The target was an SCP2 sterol-binding domain-containing protein from Clostridia.

Target sequence: MTYEQVVAKVKAKFADADASSIEGTQAIQINLEGKNVEGIFYIEAKDGKVNVEPYDYHDNWATVTIAPTNLLKILDGKLDPAAAYAADKVVINGSADAVMRILKLAK

Starting antibody Fv, numbered sequentially along each chain: VH: EVKLEESGGGLVQPGRSMKLSCVASGFKFKFYGMNWVRQSPEKGLEWIAQIKHKFRNYETYYSDSVKGRFTISRDDSKSSVYLQMKNLRSEDMGIYYCTWNNAPNGNWGQGTSVTVSS VL: DVVMTQTPLSLPVSLGDQASISCRSSQSLYDDHGGNALHWYLQKPGQSPKLLIHRASYRASGVPDRFSGSGSGTDFTLKISRVEAEDLGVYFCSQTLQLPRTFGGGTKLELK

The two are predicted to dock like this:
């Protein structure tokens, strides 16, 4: 699975997401750290919508360092984000609440 | 816990050179840009230089006051950022901090003091 | 460059007072991605700066709710509802909209 394929799968999970519950603009940066996949993209909740773009973010609320497989499992509802965090499968710097608010928007 | 530890400061004569180091821990260093900021009584807080991460090709940026004299660099394998300072002037005197490029973090190092004295 | 102007330069208070510090920028700090790129720091004596408020109004982790930030565009305010002894020090605003990053001149919060 390539970096581009991971980003495309994440985009699909947020394509119809409803971010109307998110106040203002909130964003997290995803640092992908896998054996064969490494890169950065952001997930931004703005104007009731979610944007996923293959760029770093200025002034993000948090960063998440995670393997691509664990990220996709979380977005698919197959891995509890709190359990993954407790097991060191997810590294968060900044607002853990912002991470959870944004990841919960996935469909 | 995020920690940033600066070193390499001290007394230096005008026109001479000095290299500062900053060692980071508590975050995945290779994913973040790094900055140097200095503090002096005369000028307050002043941003000096930034180096981006590998996913932005380690791009570097400098304040006009140091462009051509200072070089920022990094070594991701050592989780370290450096500031090579050449042709030091009295106006370069101050406490130098390293910071990481992540707006929600509150972590600056403790600083390393640079005194430029003839 | 974006010029950051803080007032007052010195703010003498008694413990328990409300305190208010102003920061104005020479251009709008609003960014379509992330909102207002304005941040507040406190530097206690002998310490490095620590983040209090990011993006004008959001408290950093562990910052007491007596600290609040407001404003948008070019005019920003930091308020302390009831000053405590640990709040004494120098407050800075900073912008991250563009390089060079720039800082206000500081406001020293000190006892009368």
């Amino acid at each position: 699975m390539t970096y581009e394929q991971v980003v495309a799968k994440v985009k699909a999970k947020f394509a119809d997401a409803d971010a109307s519950s998110i106040e203002g603009t909130q964003a997290i940066q995803i640092n992908l750290e896998g054996k064969n996949v490494e890169g950065i993209f952001y997930i931004e909740a703005k104007d009731g919508k979610v944007n996923v773009e293959p760029y770093d973010y200025h002034d993000n609320w948090a960063t998440v360092t995670i393997a691509p497989t664990n990220l996709l499992k979380i977005l698919d509802g197959k891995l509890d984000p709190a359990a993954a965090y407790a097991a060191d499968k997810v590294v968060i710097n900044g607002s853990a609440d912002a991470v959870m608010r944004i990841l919960k928007l996935a469909k | 816990e995020v920690k940033l530890e600066e070193s390499g400061g001290g007394l230096v004569q005008p026109g001479r050179s000095m290299k500062l180091s900053c060692v980071a821990s508590g975050f995945k260093f290779k994913f973040y840009g790094m900055n140097w900021v200095r503090q002096s009584p005369e000028k307050g807080l002043e941003w000096i230089a930034q180096i981006k991460h590998k996913f932005r090709n380690y791009e570097t940026y400098y304040s006009d006051s140091v462009k051509g004299r200072f070089t920022i660099s990094r070594d991701d394998s050592k989780s370290s950022v450096y500031l090579q300072m050449k042709n030091l002037r009295s106006e370069d005197m101050g406490i130098y901090y390293c910071t990481w490029n992540n707006a929600p973090n509150g972590n600056w190092g403790q600083g390393t003091s640079v005194t430029v004295s003839s | 460059d974006v010029v950051m102007t803080q007032t007052p330069l010195s703010l003498p208070v008694s413990l328990g007072d409300q305190a208010s510090i102003s920061c104005r920028s020479s251009q709008s700090l609003y960014d379509d991605h992330g909102g207002n790129a304005l941040h507040w720091y406190l530097q206690k004596p002998g310490q490095s700066p620590k983040l209090l408020i990011h993006r004008a109004s959001y408290r950093a982790s562990g910052v007491p709710d007596r600290f609040s930030g407001s404003g948008s565009g070019t005019d920003f305010t930091l308020k302390i509802s009831r000053v405590e002894a640990e709040d004494l020090g120098v407050y800075f605003c900073s912008q991250t909209l563009q390089l060079p990053r720039t800082f206000g001149g500081g406001t020293k919060l000190e006892l009368k």

All structures and binding effects described here were computed, not measured.

The first variant was VH p.His53Ile + VL p.Arg55Tyr. VH His53 had packed on target Ile40 and Asp56 and hydrogen-bonded to the latter, while VL Arg55 lay against target Asp59 and Trp61, bonding to the Asp59 backbone. The pair was predicted to be strongly deleterious. Isoleucine kept only Ile40, and tyrosine held Asp59 but left Trp61. Losing a polar bond and a positive charge near these aspartates probably hurt.

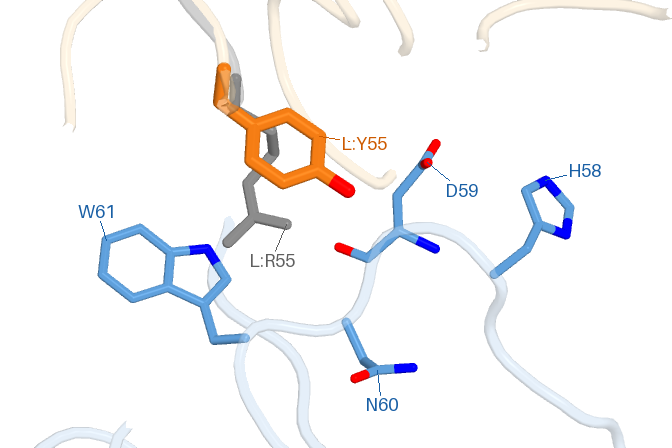
VL p.Arg55Tyr beside target Asp59 and Trp61, with the old side chain gray, the new one orange and target residues blue. The close-ups each come from a single predicted structure, whose polar contacts are dashed; only those that persist from model to model count as bonds in the text.

In VH p.Phe55His + VL p.Gly34Pro, the phenylalanine had covered target Glu38, Gly39 and Ile40, and the glycine had grazed target Thr25 and Tyr57. A strongly deleterious effect was predicted. Histidine lost Gly39, and proline made only glancing contacts. The smaller, more polar ring may have covered the strand poorly, or proline may have strained CDR-L1.

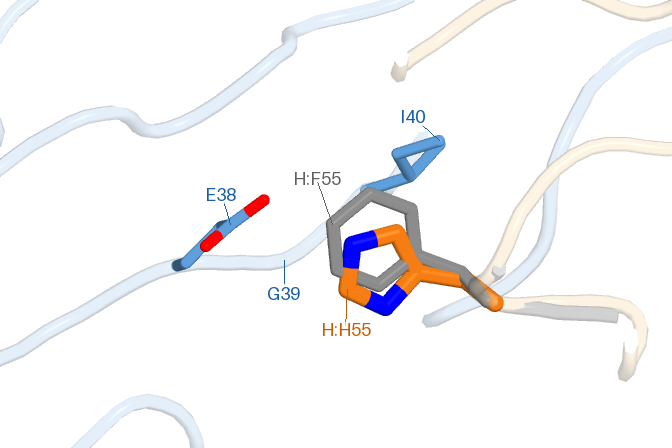
VH p.Phe55His with target Glu38, Gly39 and Ile40.

VH p.Lys54Arg + VH p.Pro104Leu replaced a lysine salt-bridged to target Glu38 and a proline resting on target Asn60, Trp61 and Gly94. The prediction was neutral. Arginine preserved the bridge and leucine traded Gly94 for Ala62, apparently an even exchange.

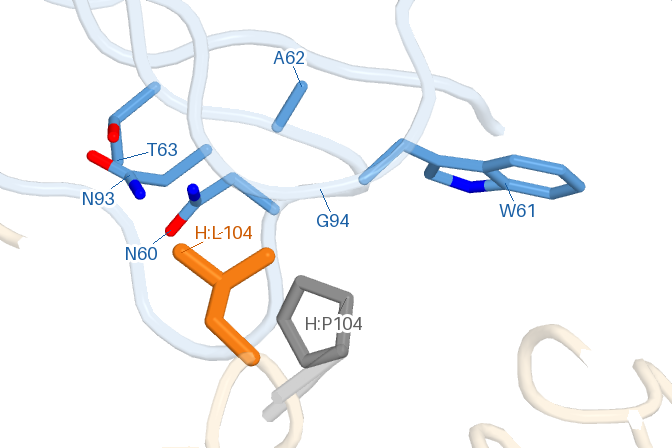
VH p.Pro104Leu with target Asn60, Trp61, Ala62 and Gly94.

VH p.Lys28Ser shortened a CDR-H1 side chain that had packed on target Glu33 and Thr65 and formed a salt bridge with Glu33. It was predicted to be neutral. Serine hydrogen-bonded to Glu33, so a polar partner seemed sufficient, perhaps because VH Lys30 also paired with that glutamate.

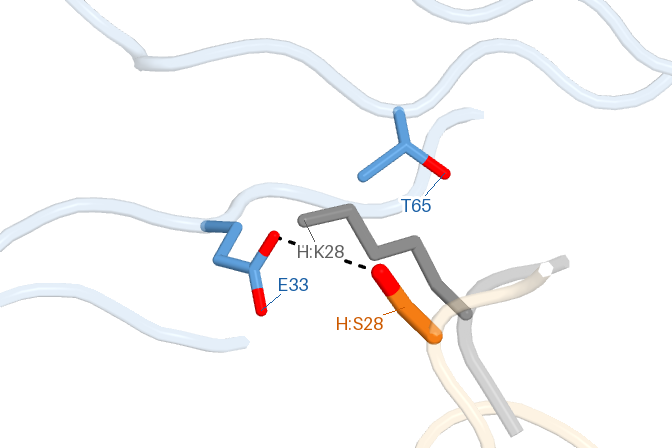
VH p.Lys28Ser with target Glu33 and Thr65.

VH p.Phe55Trp + VH p.Pro104Gly changed the ring over target Glu38, Gly39 and Ile40 and the proline against target Asn60, Trp61 and Gly94. This variant was predicted to be beneficial and became the baseline. Tryptophan kept the strand contacts and reached target Tyr55, glycine only brushed the proline's former partners, and VH Gly26 gained a backbone hydrogen bond to target Asn93. Broader aromatic coverage, a more flexible CDR-H3, or both could have helped.

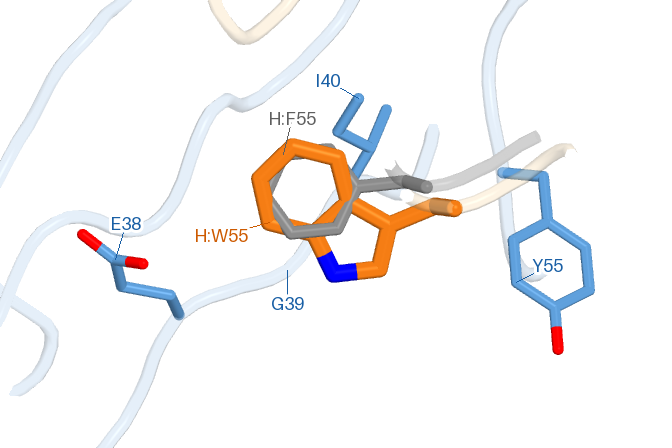
VH p.Phe55Trp with target Glu38, Gly39, Ile40 and Tyr55.

Next came VH p.His53Asn + VL p.Gly34Arg. The histidine had touched target Ile40 and bonded to Asp56, and the glycine backbone had bonded to target Tyr57. The combination was predicted to be deleterious. Asparagine kept Asp56 but lost Ile40. Arginine bonded to target His58 and formed a salt bridge with Asp59, while VL His39 lost its hold on that aspartate, so the new bridge may merely have displaced existing contacts.

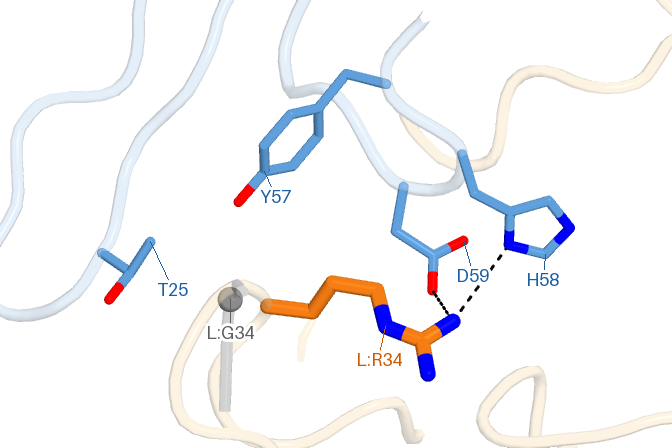
VL p.Gly34Arg with target Tyr57, His58 and Asp59.

VH p.Asn102Met altered a CDR-H3 residue that had only skimmed target Asn60, Ala62, Thr63, Asn93 and Gly94. Predicted to be beneficial, it joined the baseline. Methionine packed on Ala62 and Thr63, where its flexible, nonpolar chain probably fitted the small strand residues more closely than an amide had.

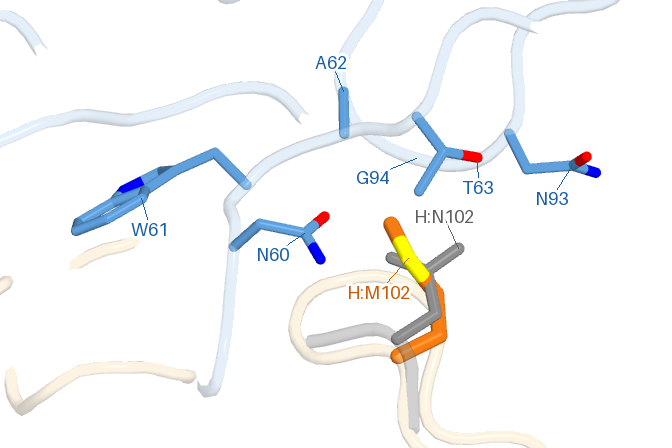
VH p.Asn102Met with target Ala62 and Thr63.

In VH p.Arg56Met + VH p.Ala103Tyr, the arginine had formed a salt bridge with target Asp56, and the alanine had lightly touched target Asp59 and Asn60. The result was predicted to be strongly deleterious. Methionine merely packed on Asp56. Tyrosine bonded through its backbone to Asp59 and Asn60 and lay on target Trp61, Gly94 and Ser95, but VH Tyr32 and His53 lost contacts with target Asn31 and Ile40, respectively. The missing charge or crowding by the ring may have outweighed the gains.

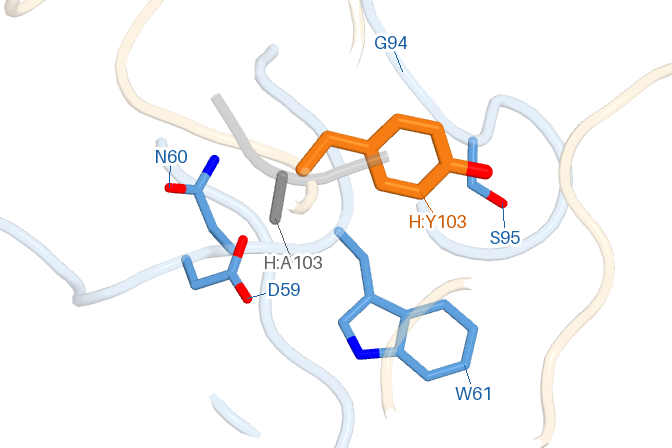
VH p.Ala103Tyr with target Asp59, Asn60, Trp61, Gly94 and Ser95.

VL p.Arg101Tyr replaced a CDR-L3 residue with no stable target contact. The mutation was predicted to be deleterious. Tyrosine scarcely reached target His58, and VL His39 again let go of target Asp59. The arginine may have acted indirectly, by supporting neighboring loops or offsetting the target's nearby negative charge.

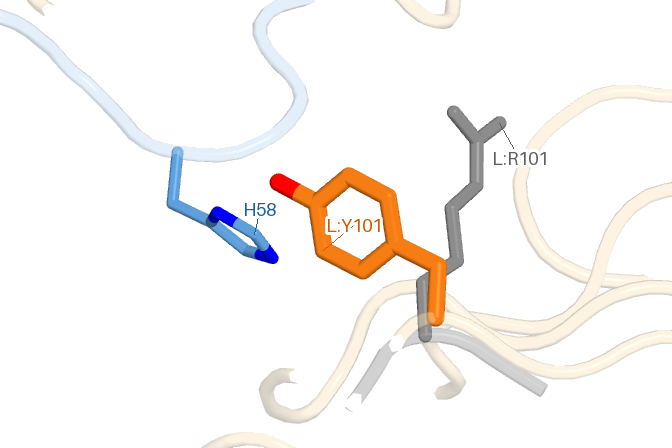
VL p.Arg101Tyr near target His58.

VH p.Tyr32His + VL p.Arg55Tyr removed a tyrosine hydrogen-bonded to target Asn31 and Thr63 and an arginine that bonded to the backbone of target His58 and Asp59 and packed on Trp61. Together they were predicted to be strongly deleterious. Histidine only packed on Thr63, the new tyrosine missed the His58 backbone, and VL His39 lost Asp59. Both variants containing VL Tyr55 had fared poorly, suggesting that this loop preferred arginine, although neither isolated the mutation.

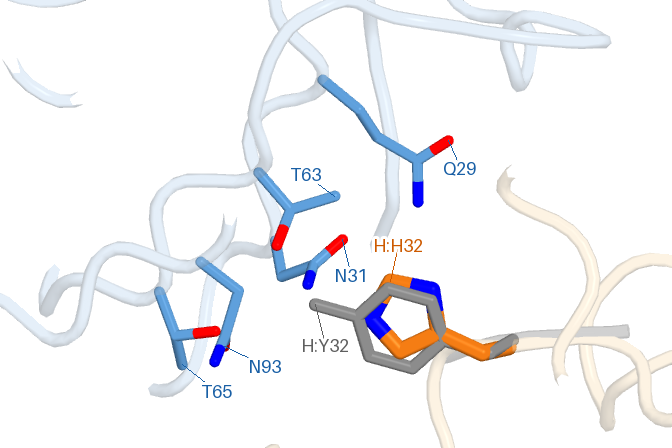
VH p.Tyr32His with target Asn31 and Thr63.

VH p.His53Tyr + VL p.His39Asn exchanged two histidines, the first engaging target Ile40 and Asp56, the second packing on and bonding to target Asp59. The predicted effect was strongly deleterious. Tyrosine retained both partners, but asparagine made no lasting contact. Losing the Asp59 interaction was a plausible cause, though the larger ring may have contributed, since neighboring VH Lys54 lost its bridge to target Glu38.

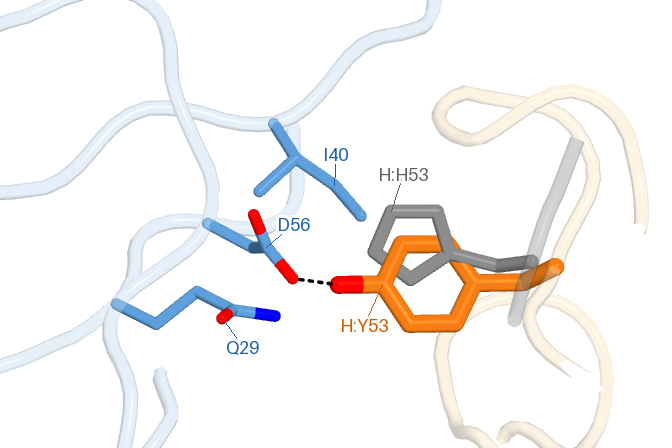
VH p.His53Tyr with target Ile40 and Asp56.

VH p.Arg56Asn + VL p.Tyr58Ser replaced the salt-bridge partner of target Asp56 and a ring resting on target Trp61. This pair was predicted to be deleterious. Asparagine hardly reached Asp56, while serine still touched Trp61 with a much smaller side chain, and VL Arg55 and Thr96 lost hydrogen bonds to target His58. As with methionine at VH 56, the missing charge was a likely factor.

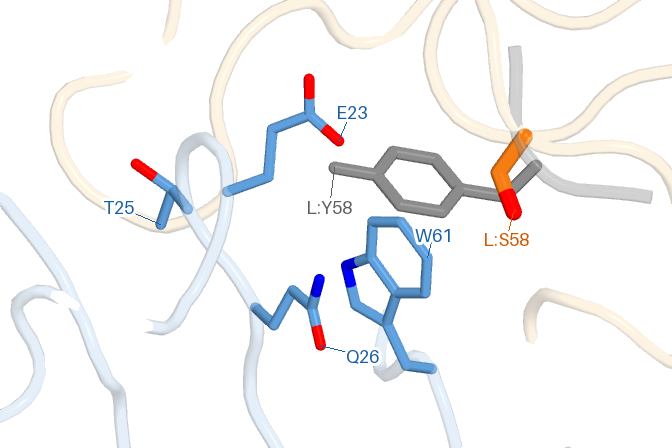
VL p.Tyr58Ser with target Thr25, Gln26 and Trp61.

VL p.Gly34Arg was then tested alone, replacing the glycine whose backbone bonded to target Tyr57. It was predicted to be deleterious. Arginine packed on target His58 and formed a salt bridge with Asp59, but the Tyr57 bond disappeared, as did the backbone bond from VL Asp32 to target Lys46. Together with the proline variant, this suggested that glycine allowed CDR-L1 a shape that the other residues disturbed.

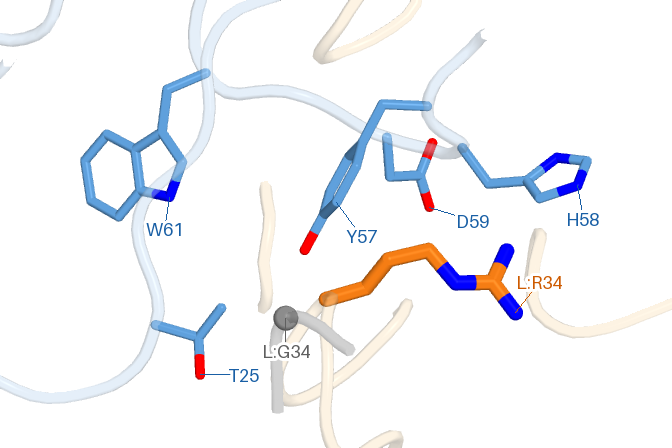
VL p.Gly34Arg with target Tyr57, His58 and Asp59.

VH p.Trp55Phe + VL p.Asp31Asn restored the original ring where tryptophan had covered target Glu38, Gly39 and Ile40, and neutralized an aspartate that grazed target His58. The prediction was deleterious. Both new residues kept the same partners, and VL Arg55 lost its bond to the His58 backbone. The contacts explained little, though the result was consistent with a preference for the larger ring.

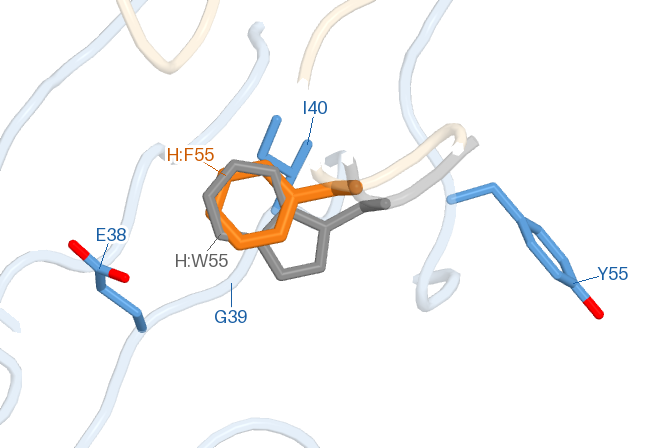
VH p.Trp55Phe with target Glu38, Gly39 and Ile40.

VH p.Tyr32Ala + VH p.Met102Asn removed the tyrosine bonded to target Asn31 and Thr63 and the methionine packed on target Ala62 and Thr63. The variant was predicted to be beneficial and became the baseline. Alanine made no steady contact and asparagine only faint ones, but VH Arg56 gained packing on target Asp56, and VL Tyr58 bonded to the backbone of target Thr25. Because the reversion left p.Tyr32Ala as the only difference from the earlier VH Trp55/Gly104 baseline, the gain over that design belonged to alanine. Removing the ring may have let the surrounding loops settle more closely.

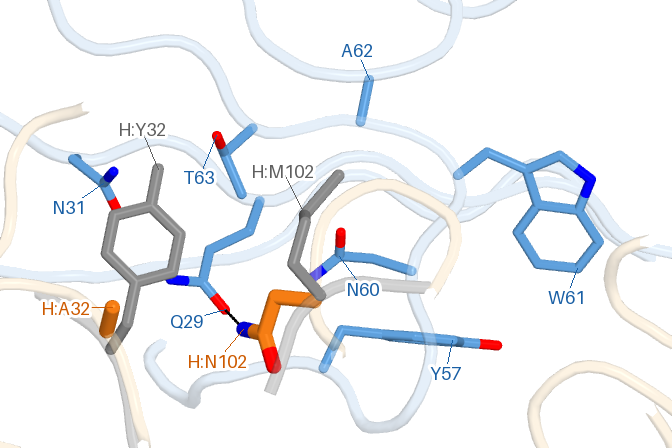
VH p.Tyr32Ala + VH p.Met102Asn with target Gln29, Asn31, Tyr57, Asn60 and Thr63.

The best design carried VH p.Tyr32Ala + VH p.Phe55Trp + VH p.Pro104Gly. It was predicted to be far better than the start, with a confidently modelled interface.

Final sequence: VH: EVKLEESGGGLVQPGRSMKLSCVASGFKFKFAGMNWVRQSPEKGLEWIAQIKHKWRNYETYYSDSVKGRFTISRDDSKSSVYLQMKNLRSEDMGIYYCTWNNAGNGNWGQGTSVTVSS VL: DVVMTQTPLSLPVSLGDQASISCRSSQSLYDDHGGNALHWYLQKPGQSPKLLIHRASYRASGVPDRFSGSGSGTDFTLKISRVEAEDLGVYFCSQTLQLPRTFGGGTKLELK

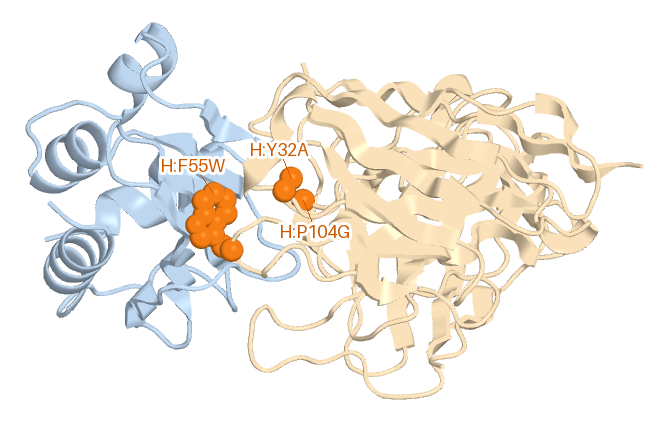
The final complex, with the target pale blue, the binder pale orange and side chains that differ from the start as orange spheres.

Overall, the predictions favored a polar network around the target's Asp56 to Trp61 loop. VH His53 and Arg56 held Asp56, while VL His39, His54, Arg55 and Thr96, with VH Asn105, converged on Asp59. VL Arg55 and Tyr58 packed on Trp61. On the strands, the favored arrangement placed aromatic VH Phe31 and Trp55 over target Ile40, VH Trp100 on Asn93 and VH Lys30 between Glu33 and Glu38, while VH 28 tolerated serine.

Small residues were favored at VH 32 and VL 34, and the best design also had them at VH 103 and 104, whose backbones bonded to target Asn60. Methionine at VH 102 was predicted to help alongside VH Tyr32 but was never tested with Ala32. The predictions argued against enlarging VL Gly34 or replacing VL Arg101 with tyrosine and, on evidence from paired mutations, against replacing VH His53, VH Arg56, VL His39 or VL Arg55. Added contacts tended to bring no predicted benefit when existing ones were lost elsewhere.